# Side-chain replacements in a nanobody against a *Streptomyces* carboxymuconolactone decarboxylase family protein

Target sequence: MTSSDGGGERPADTLPGYRTAQDVAGEEAVQRFVDALGPVGGHVADLVIEVVFGKLHGRPGMSHTEREIITLAVLAALGGAEEQLTMHLCISHRLGISPAKVIEVFAHTGAYAGFPRAVNAVETAKRFYGDLGMLPLEQQQH

Starting nanobody sequence: EVQLVESGGGVVQPGGSLRLSCVASRILSSDYLIAWYRQTPGNQRDWLATIRPGDRTNYADSVKGRFTVSRDNAKNTVYLQMNSLRPEDTALYYCRDLMYSYWGQGTLVTVSS

Folding the sequences together gives this model.
């Protein structure tokens, strides 16, 4: 039973998209995304969450991991979305997508969208994995 | 918005200890990724340590065995315990949420005899 006393609770936090976003990205990541946009764009945050997580990630036929790989590739190909790419690197880490696989996604993207964009995405991943203390990435035989 | 505020810096003698705090302005769950950095004048910020979900931690070689990251979720606080301090640890220390790229003002640690 949820408390409604004094709260500032948002009815949107109970929507199916929010539950899926919390399952995929984590509760704190969802809250931070909402808080970051709240002063000027809370409805944009709600739209992103309900469309991406409520409508798309909820569909059968493709796993959350597979959808996240597509998202990484698209953000790399678009360029200029470094904050969103970093957020999705965090999500990929939570989903257990290995750093090696993330690098392969960006390498593959370069063949179709151009290597300057792919190199920029790899540099973003390098900073992210470095900040996790995971460099160098190679831990297996070639 | 989430703001992280560093505190606990000060002057300490070589071999001494200090505990830095990184306090969030809003509630953080155990899912956050918080890293500590330090910076000396004229140099880039150096990564020191990261705490991840499940209290998993990673450290730079320069601080392994001397520095420990921990958290207290009830207080929305991540700590950096610094032991066996050396003069070369003198720096401005920052914490950062890896989800976002904002930097605070930092907290100054001076290790001097």
């Amino acid at each position: 039973m949820t408390s409604s006393d004094g709260g500032g609770e948002r009815p949107a936090d109970t929507l199916p998209g929010y539950r899926t976003a919390q399952d995929v990205a984590g509760e704190e990541a969802v809250q931070r995304f909402v808080d970051a946009l709240g002063p000027v764009g809370g409805h944009v945050a709600d739209l992103v969450i309900e469309v991406v997580f409520g409508k798309l990630h909820g569909r059968p036929g493709m796993s959350h991991t597979e959808r996240e790989i597509i998202t990484l590739a698209v953000l790399a190909a678009l360029g200029g979305a470094e904050e969103q790419l970093t957020m999705h690197l965090c999500i990929s880490h939570r989903l257990g997508i290995s750093p090696a696989k993330v690098i392969e996604v960006f390498a593959h993207t370069g063949a179709y969208a151009g290597f300057p964009r792919a190199v920029n995405a790899v540099e973003t991943a390098k900073r992210f994995y470095g900040d996790l203390g995971m460099l160098p990435l190679e831990q297996q035989q070639h | 918005e989430v703001q992280l505020v560093e505190s606990g810096g000060g002057v300490v003698q070589p071999g001494g200890s200090l505990r830095l705090s990184c306090v969030a302005s809003r509630i953080l769950s155990s899912d956050y990724l918080i890293a500590w950095y330090r910076q000396t004048p004229g140099n880039q910020r150096d990564w020191l340590a990261t705490i991840r979900p499940g209290d998993r931690t990673n450290y730079a070689d320069s601080v392994k065995g001397r520095f420990t990251v921990s958290r207290d979720n009830a207080k929305n606080t991540v700590y950096l315990q610094m032991n066996s301090l050396r003069p070369e640890d003198t720096a401005l220390y920052y914490c950062r949420d890896l989800m976002y790229s904002y930097w605070g003002q930092g907290t100054l640690v001076t290790v001097s005899s």

The site on this carboxymuconolactone decarboxylase family protein is mostly helical. It comprises a charged stretch from Glu27 to Asp35, a surface bearing Met87, Cys90, His93 and Arg94, and a segment running from Phe128 through Asp131 and Leu132 into a loop at Gly133. The binder, a 113-residue nanobody, meets it with all three CDR loops and part of the framework. Numbering is sequential along each chain and follows no antibody scheme.

All structures and outcomes here are predictions from a structural model, plausible but unverified by experiment. Each candidate is made from, and compared with, the best design so far, called the template.

## Contacts of CDR1 and CDR3

The first candidate, L33I, ties with the template in predicted binding. The binder's Leu33, in CDR1, rests against target Cys90, Phe128 and Leu132, whereas isoleucine keeps only Leu132. The lost packing apparently matters little in this setting, but nothing is gained and leucine stays.

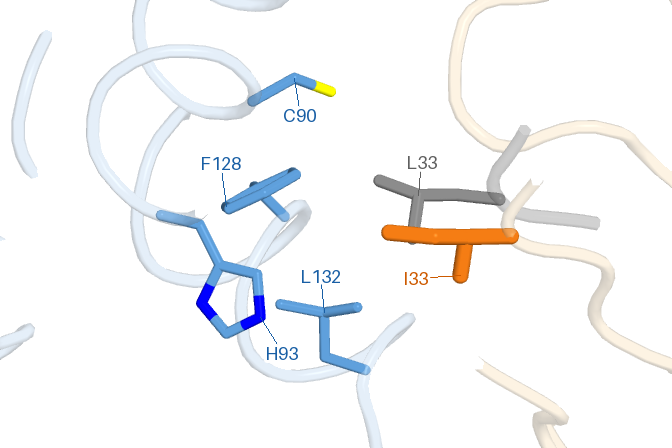
L33I beside target Cys90, His93, Phe128 and Leu132, with the old side chain gray, the new one orange and target residues blue. Each close-up shows one of several predicted models, with close polar atoms joined by dashes; the text follows the consensus of the predictions, so the two can differ.

The binder with R26Y is predicted to be a weaker hit than the template. Arg26 of CDR1 forms a salt bridge with target Asp35, and with tyrosine there the model cannot place the binder reliably. A neutral aromatic ring cannot supply the charge pairing, which may account for the loss.

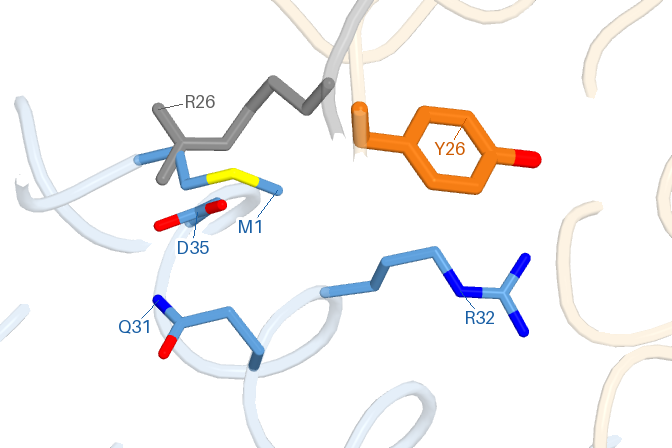
R26Y with target Met1, Gln31, Arg32 and Asp35.

Introducing D97P should make binding weaker. In CDR3, Asp97 lies against target Arg32 and forms a salt bridge with it, while the proline candidate has no dependable bound arrangement. Proline both removes the negative charge and restricts the backbone, and either effect could be responsible.

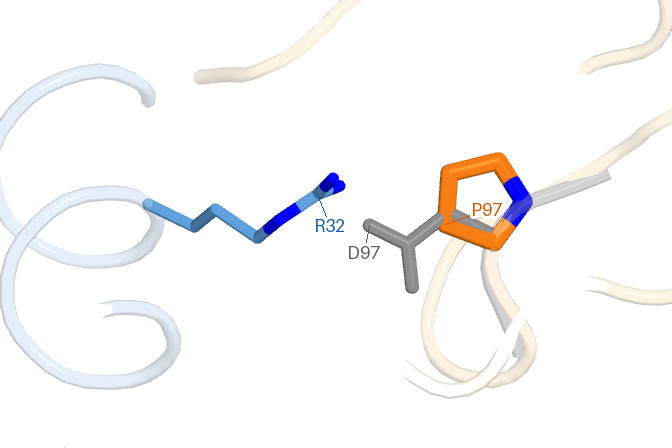
D97P, superposed on the earlier design's pose, with target Arg32.

The R96Y candidate's affinity is estimated to be lower than the template's. Arg96, also in CDR3, pairs with target Asp131, and its replacement leaves the binding mode uncertain. That carboxylate also accepts a hydrogen bond from the binder's framework Tyr37, but another tyrosine seems a poor substitute for a positive partner.

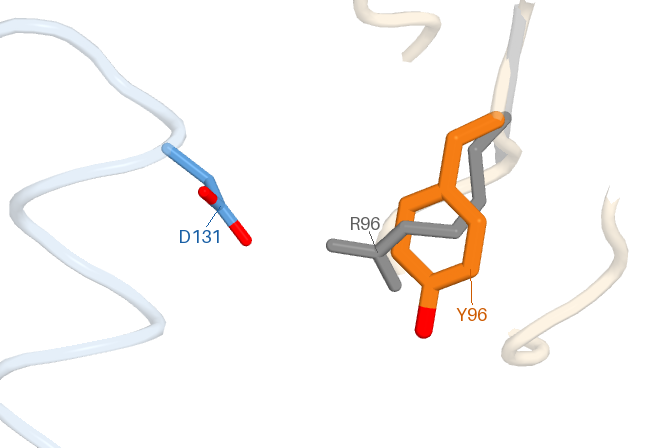
R96Y, superposed on the earlier design's pose, with target Asp131.

## Around target Leu132 and the charged helix

The N58I candidate shows poorer predicted binding. Asn58 of CDR2 only grazes target Leu132 and Gly133, yet the isoleucine version yields no convincing complex. Such faint contacts do not explain the result, although a polar amide may suit the exposed backbone of this loop better than a branched hydrocarbon.

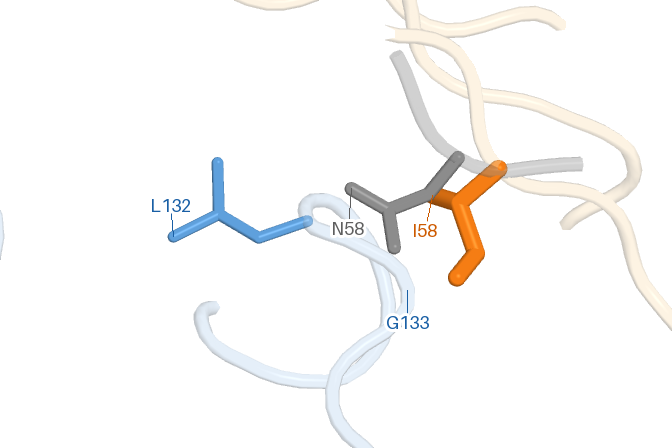
N58I with target Leu132 and Gly133.

Between R26E and the template, the predicted advantage goes to the template. Glutamate puts a negative charge where the binder's Arg26 pairs with target Asp35, and no reliable placement emerges. Since neutral tyrosine also fares worse, loss of the positive charge is the simplest shared explanation, with repulsion perhaps contributing here.

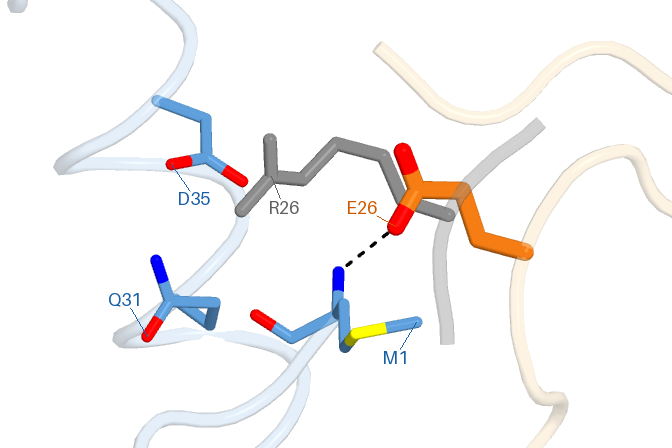
R26E with target Met1, Gln31 and Asp35.

With L98I, the binder is modelled as a stronger hit than the template. Leu98 of CDR3 packs against target Asp131 and Leu132, and isoleucine keeps both while also reaching Phe128. Branching closer to the backbone seems to fit this largely hydrophobic spot better. CDR1 gains contacts too: Arg26 forms a salt bridge with target Glu28, and Asp31 meets target Gly26 and hydrogen-bonds to the Glu28 backbone. The benefit may therefore extend beyond local packing. This candidate becomes the template.

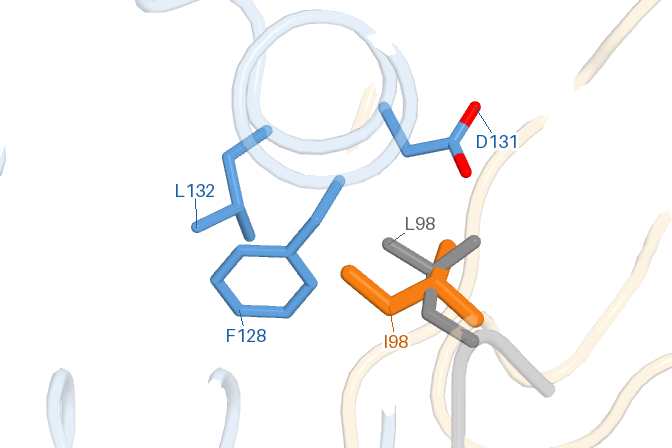
L98I with target Phe128, Asp131 and Leu132.

Adding T50H is expected to make binding far weaker. Thr50 in CDR2 hydrogen-bonds to the backbone of target Asp131 and packs against Leu132, whereas the histidine candidate cannot be positioned with confidence. An imidazole can form hydrogen bonds, but it is probably too large to reproduce the geometry of threonine's short hydroxyl-bearing side chain.

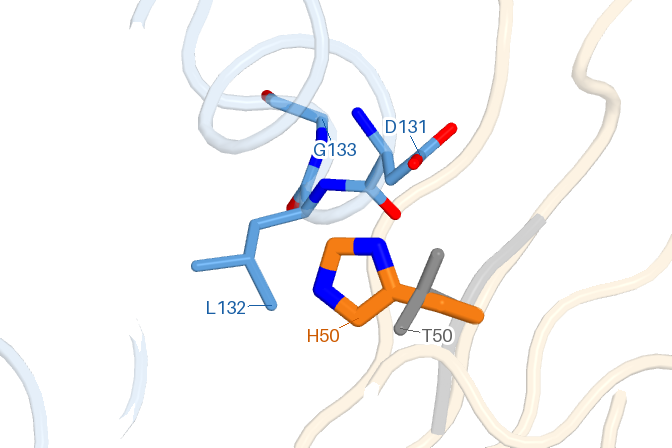
T50H, superposed on the earlier design's pose, with target Asp131, Leu132 and Gly133.

For Y32I, the estimated affinity is close to that of the template. The binder's Tyr32, in CDR1, leans on target Glu28, and isoleucine does the same. This contact appears to need neither the ring nor the hydroxyl. With no clear gain, tyrosine is retained.

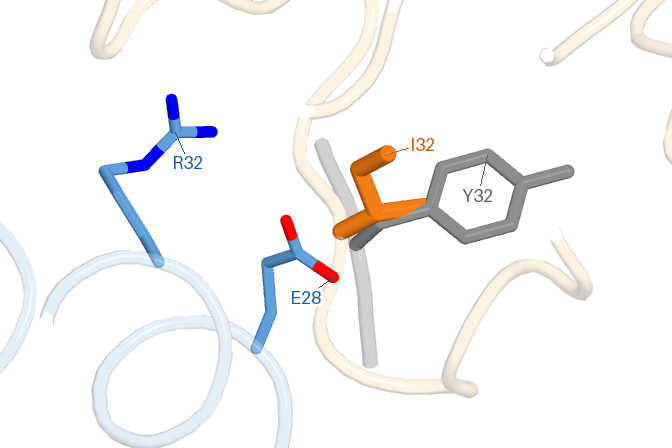
Y32I with target Glu28 and Arg32.

The T50V/R96Q candidate shows much poorer binding in the model, and its bound orientation is unresolved. Both replacements affect partners of target Asp131. Valine matches the shape of the binder's Thr50 but lacks the hydroxyl that bonds to the backbone, while glutamine lacks the charge behind Arg96's salt bridge. The loss cannot be assigned to either alone, though it agrees with the earlier results at both positions.

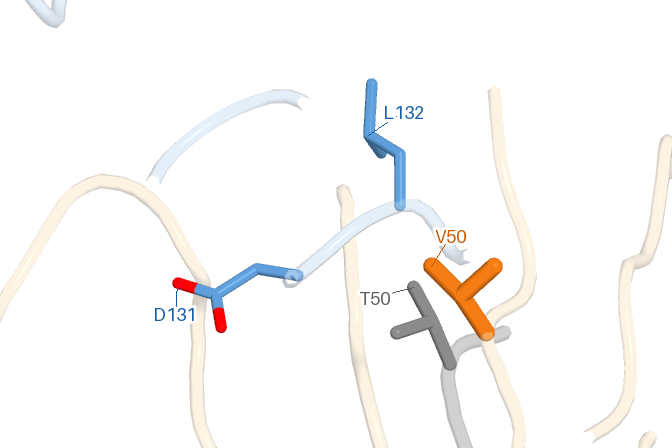
The T50V replacement with target Asp131 and Leu132.

## CDR2 and the adjoining CDR1

Comparing R52L with the template, the computed advantage lies with the candidate. Arg52 of CDR2 packs against target Leu132 without forming a salt bridge, and leucine makes only light contact with His93 and Leu132. Meanwhile the binder's Asn58 gains a hydrogen bond to the Leu132 backbone. Leucine's own contacts hardly explain the improvement, but removing a long, charged side chain from beside a hydrophobic residue may let CDR2 settle more favorably. R52L is carried forward.

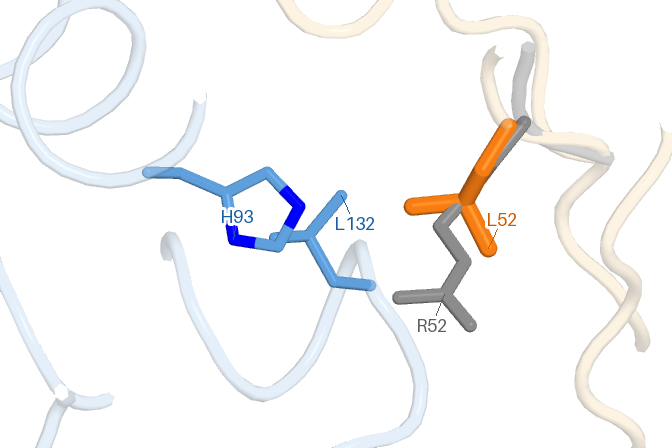
R52L with target His93 and Leu132.

The binder carrying P53F is a stronger predicted hit than the template. Pro53 in CDR2 has no persistent contact with the target, whereas phenylalanine lies against Cys90, His93 and Arg94. A broad ring can cover cysteine, histidine and the aliphatic part of arginine together, which plausibly outweighs the accompanying loss of packing between the binder's Asp31 and target Glu28. Phe53 joins the template.

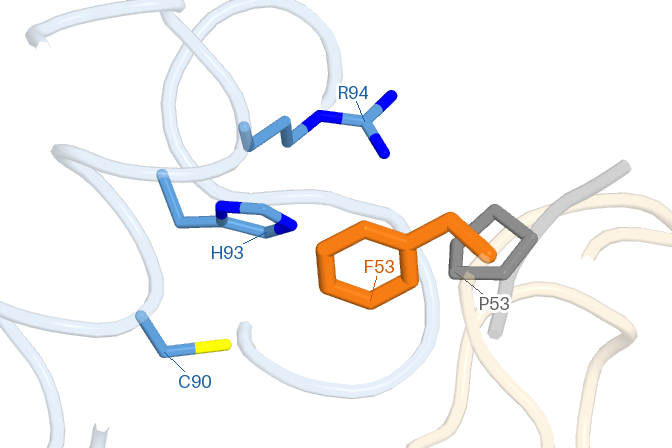
P53F with target Cys90, His93 and Arg94.

Introducing N58M should weaken binding greatly. In this template the binder's Asn58 hydrogen-bonds to the backbone of target Leu132, while methionine merely brushes Leu132 and Gly133. The bond from the binder's Asp31 to the target's Glu28 backbone also disappears. With isoleucine unfavorable as well, position 58 seems to need a polar group, even though its hydrogen bond was not evident in the starting design.

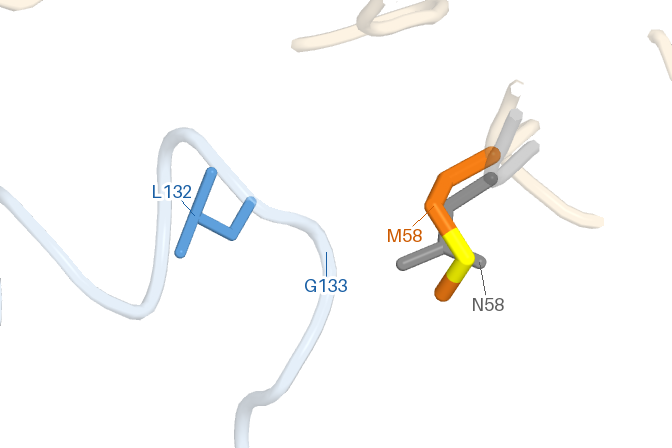
N58M with target Leu132 and Gly133.

The affinity of L33M/R56K is estimated to exceed the template's. By this stage the binder's Leu33 packs only against target Leu132, and the longer, more flexible methionine keeps that contact while adding His93. In CDR2, Arg56 is in marginal contact with His93, and lysine has no lasting target partner. The added packing is an attractive explanation, but neither replacement is tested alone, so the credit cannot be divided. Both enter the template.

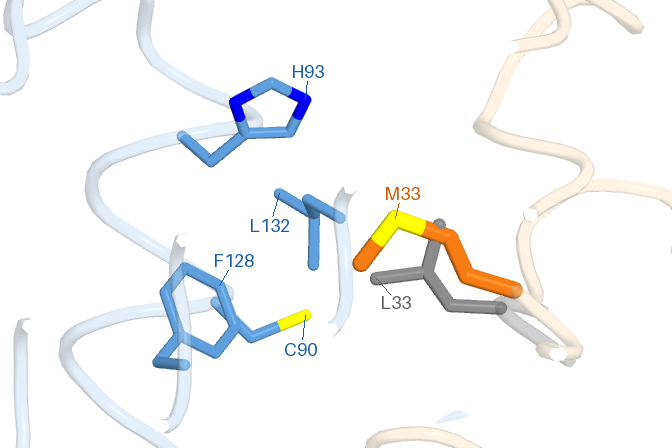
The L33M replacement with target Cys90, His93, Phe128 and Leu132.

The S29T/S30D candidate shows essentially unchanged predicted binding. Ser29 of CDR1 hydrogen-bonds with target Glu28 through backbone atoms. Threonine preserves these bonds, adds another to Glu28 and packs against Glu27, while the binder's Met99 picks up contact with target Ala29. Neither serine nor aspartate at binder position 30 engages the target consistently. The extra contacts bring no evident benefit, for reasons the structure leaves unclear, and the pair is not adopted.

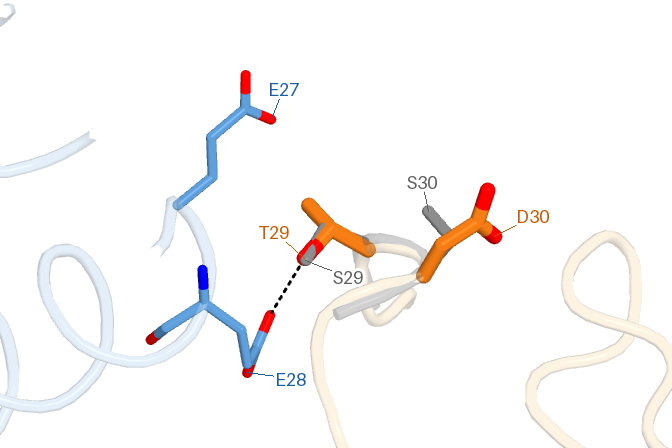
S29T/S30D with target Glu27 and Glu28.

## The interface as a whole

The best design carries L33M/R52L/P53F/R56K/L98I. It is predicted to bind far better than the starting nanobody, and its interface is modelled with confidence.

Final nanobody sequence: EVQLVESGGGVVQPGGSLRLSCVASRILSSDYMIAWYRQTPGNQRDWLATILFGDKTNYADSVKGRFTVSRDNAKNTVYLQMNSLRPEDTALYYCRDIMYSYWGQGTLVTVSS

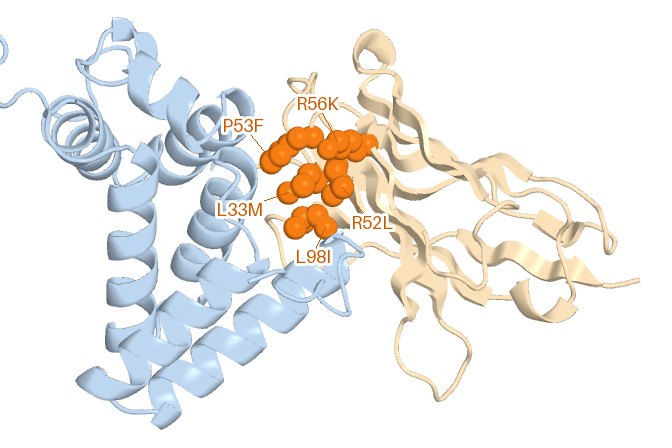
The final complex, with the target pale blue, the binder pale orange and side chains that differ from the start shown as orange spheres.

The predictions favor a binder that surrounds target Asp131 and Leu132 with well-placed polar groups: positively charged Arg96 for the carboxylate, small hydroxyl-bearing Thr50 for the Asp131 backbone, and the Asn58 amide for the Leu132 backbone. Framework Tyr37 and Trp47 also hydrogen-bond to Asp131, though neither is varied here.

On the target's charged helix, the model prefers complementary charges. The binder's Asp97 pairs with Arg32, and its Arg26 pairs with Glu28 in the final design, despite lying near the like charge of Arg32. The binder's Asp31, left untested, links that helix's backbone to a salt bridge with target Arg94.

Between these anchors, the favored side chains are hydrophobic and suitably shaped: branched Ile98 against target Phe128 and Leu132, aromatic Phe53 over Cys90, His93 and Arg94, and uncharged Leu52 beside Leu132. Met33, supported only in combination with Lys56, spans target His93 and Leu132, while the unaltered Met99 covers Met87 and Cys90. Binder positions 29, 30 and 32 appear tolerant of the replacements tried.

The predictions argue against removing the charges at binder positions 26, 96 and 97, placing a bulky ring at 50, or making 58 hydrophobic. They favor added nonpolar packing that leaves the salt bridges and backbone hydrogen bonds intact.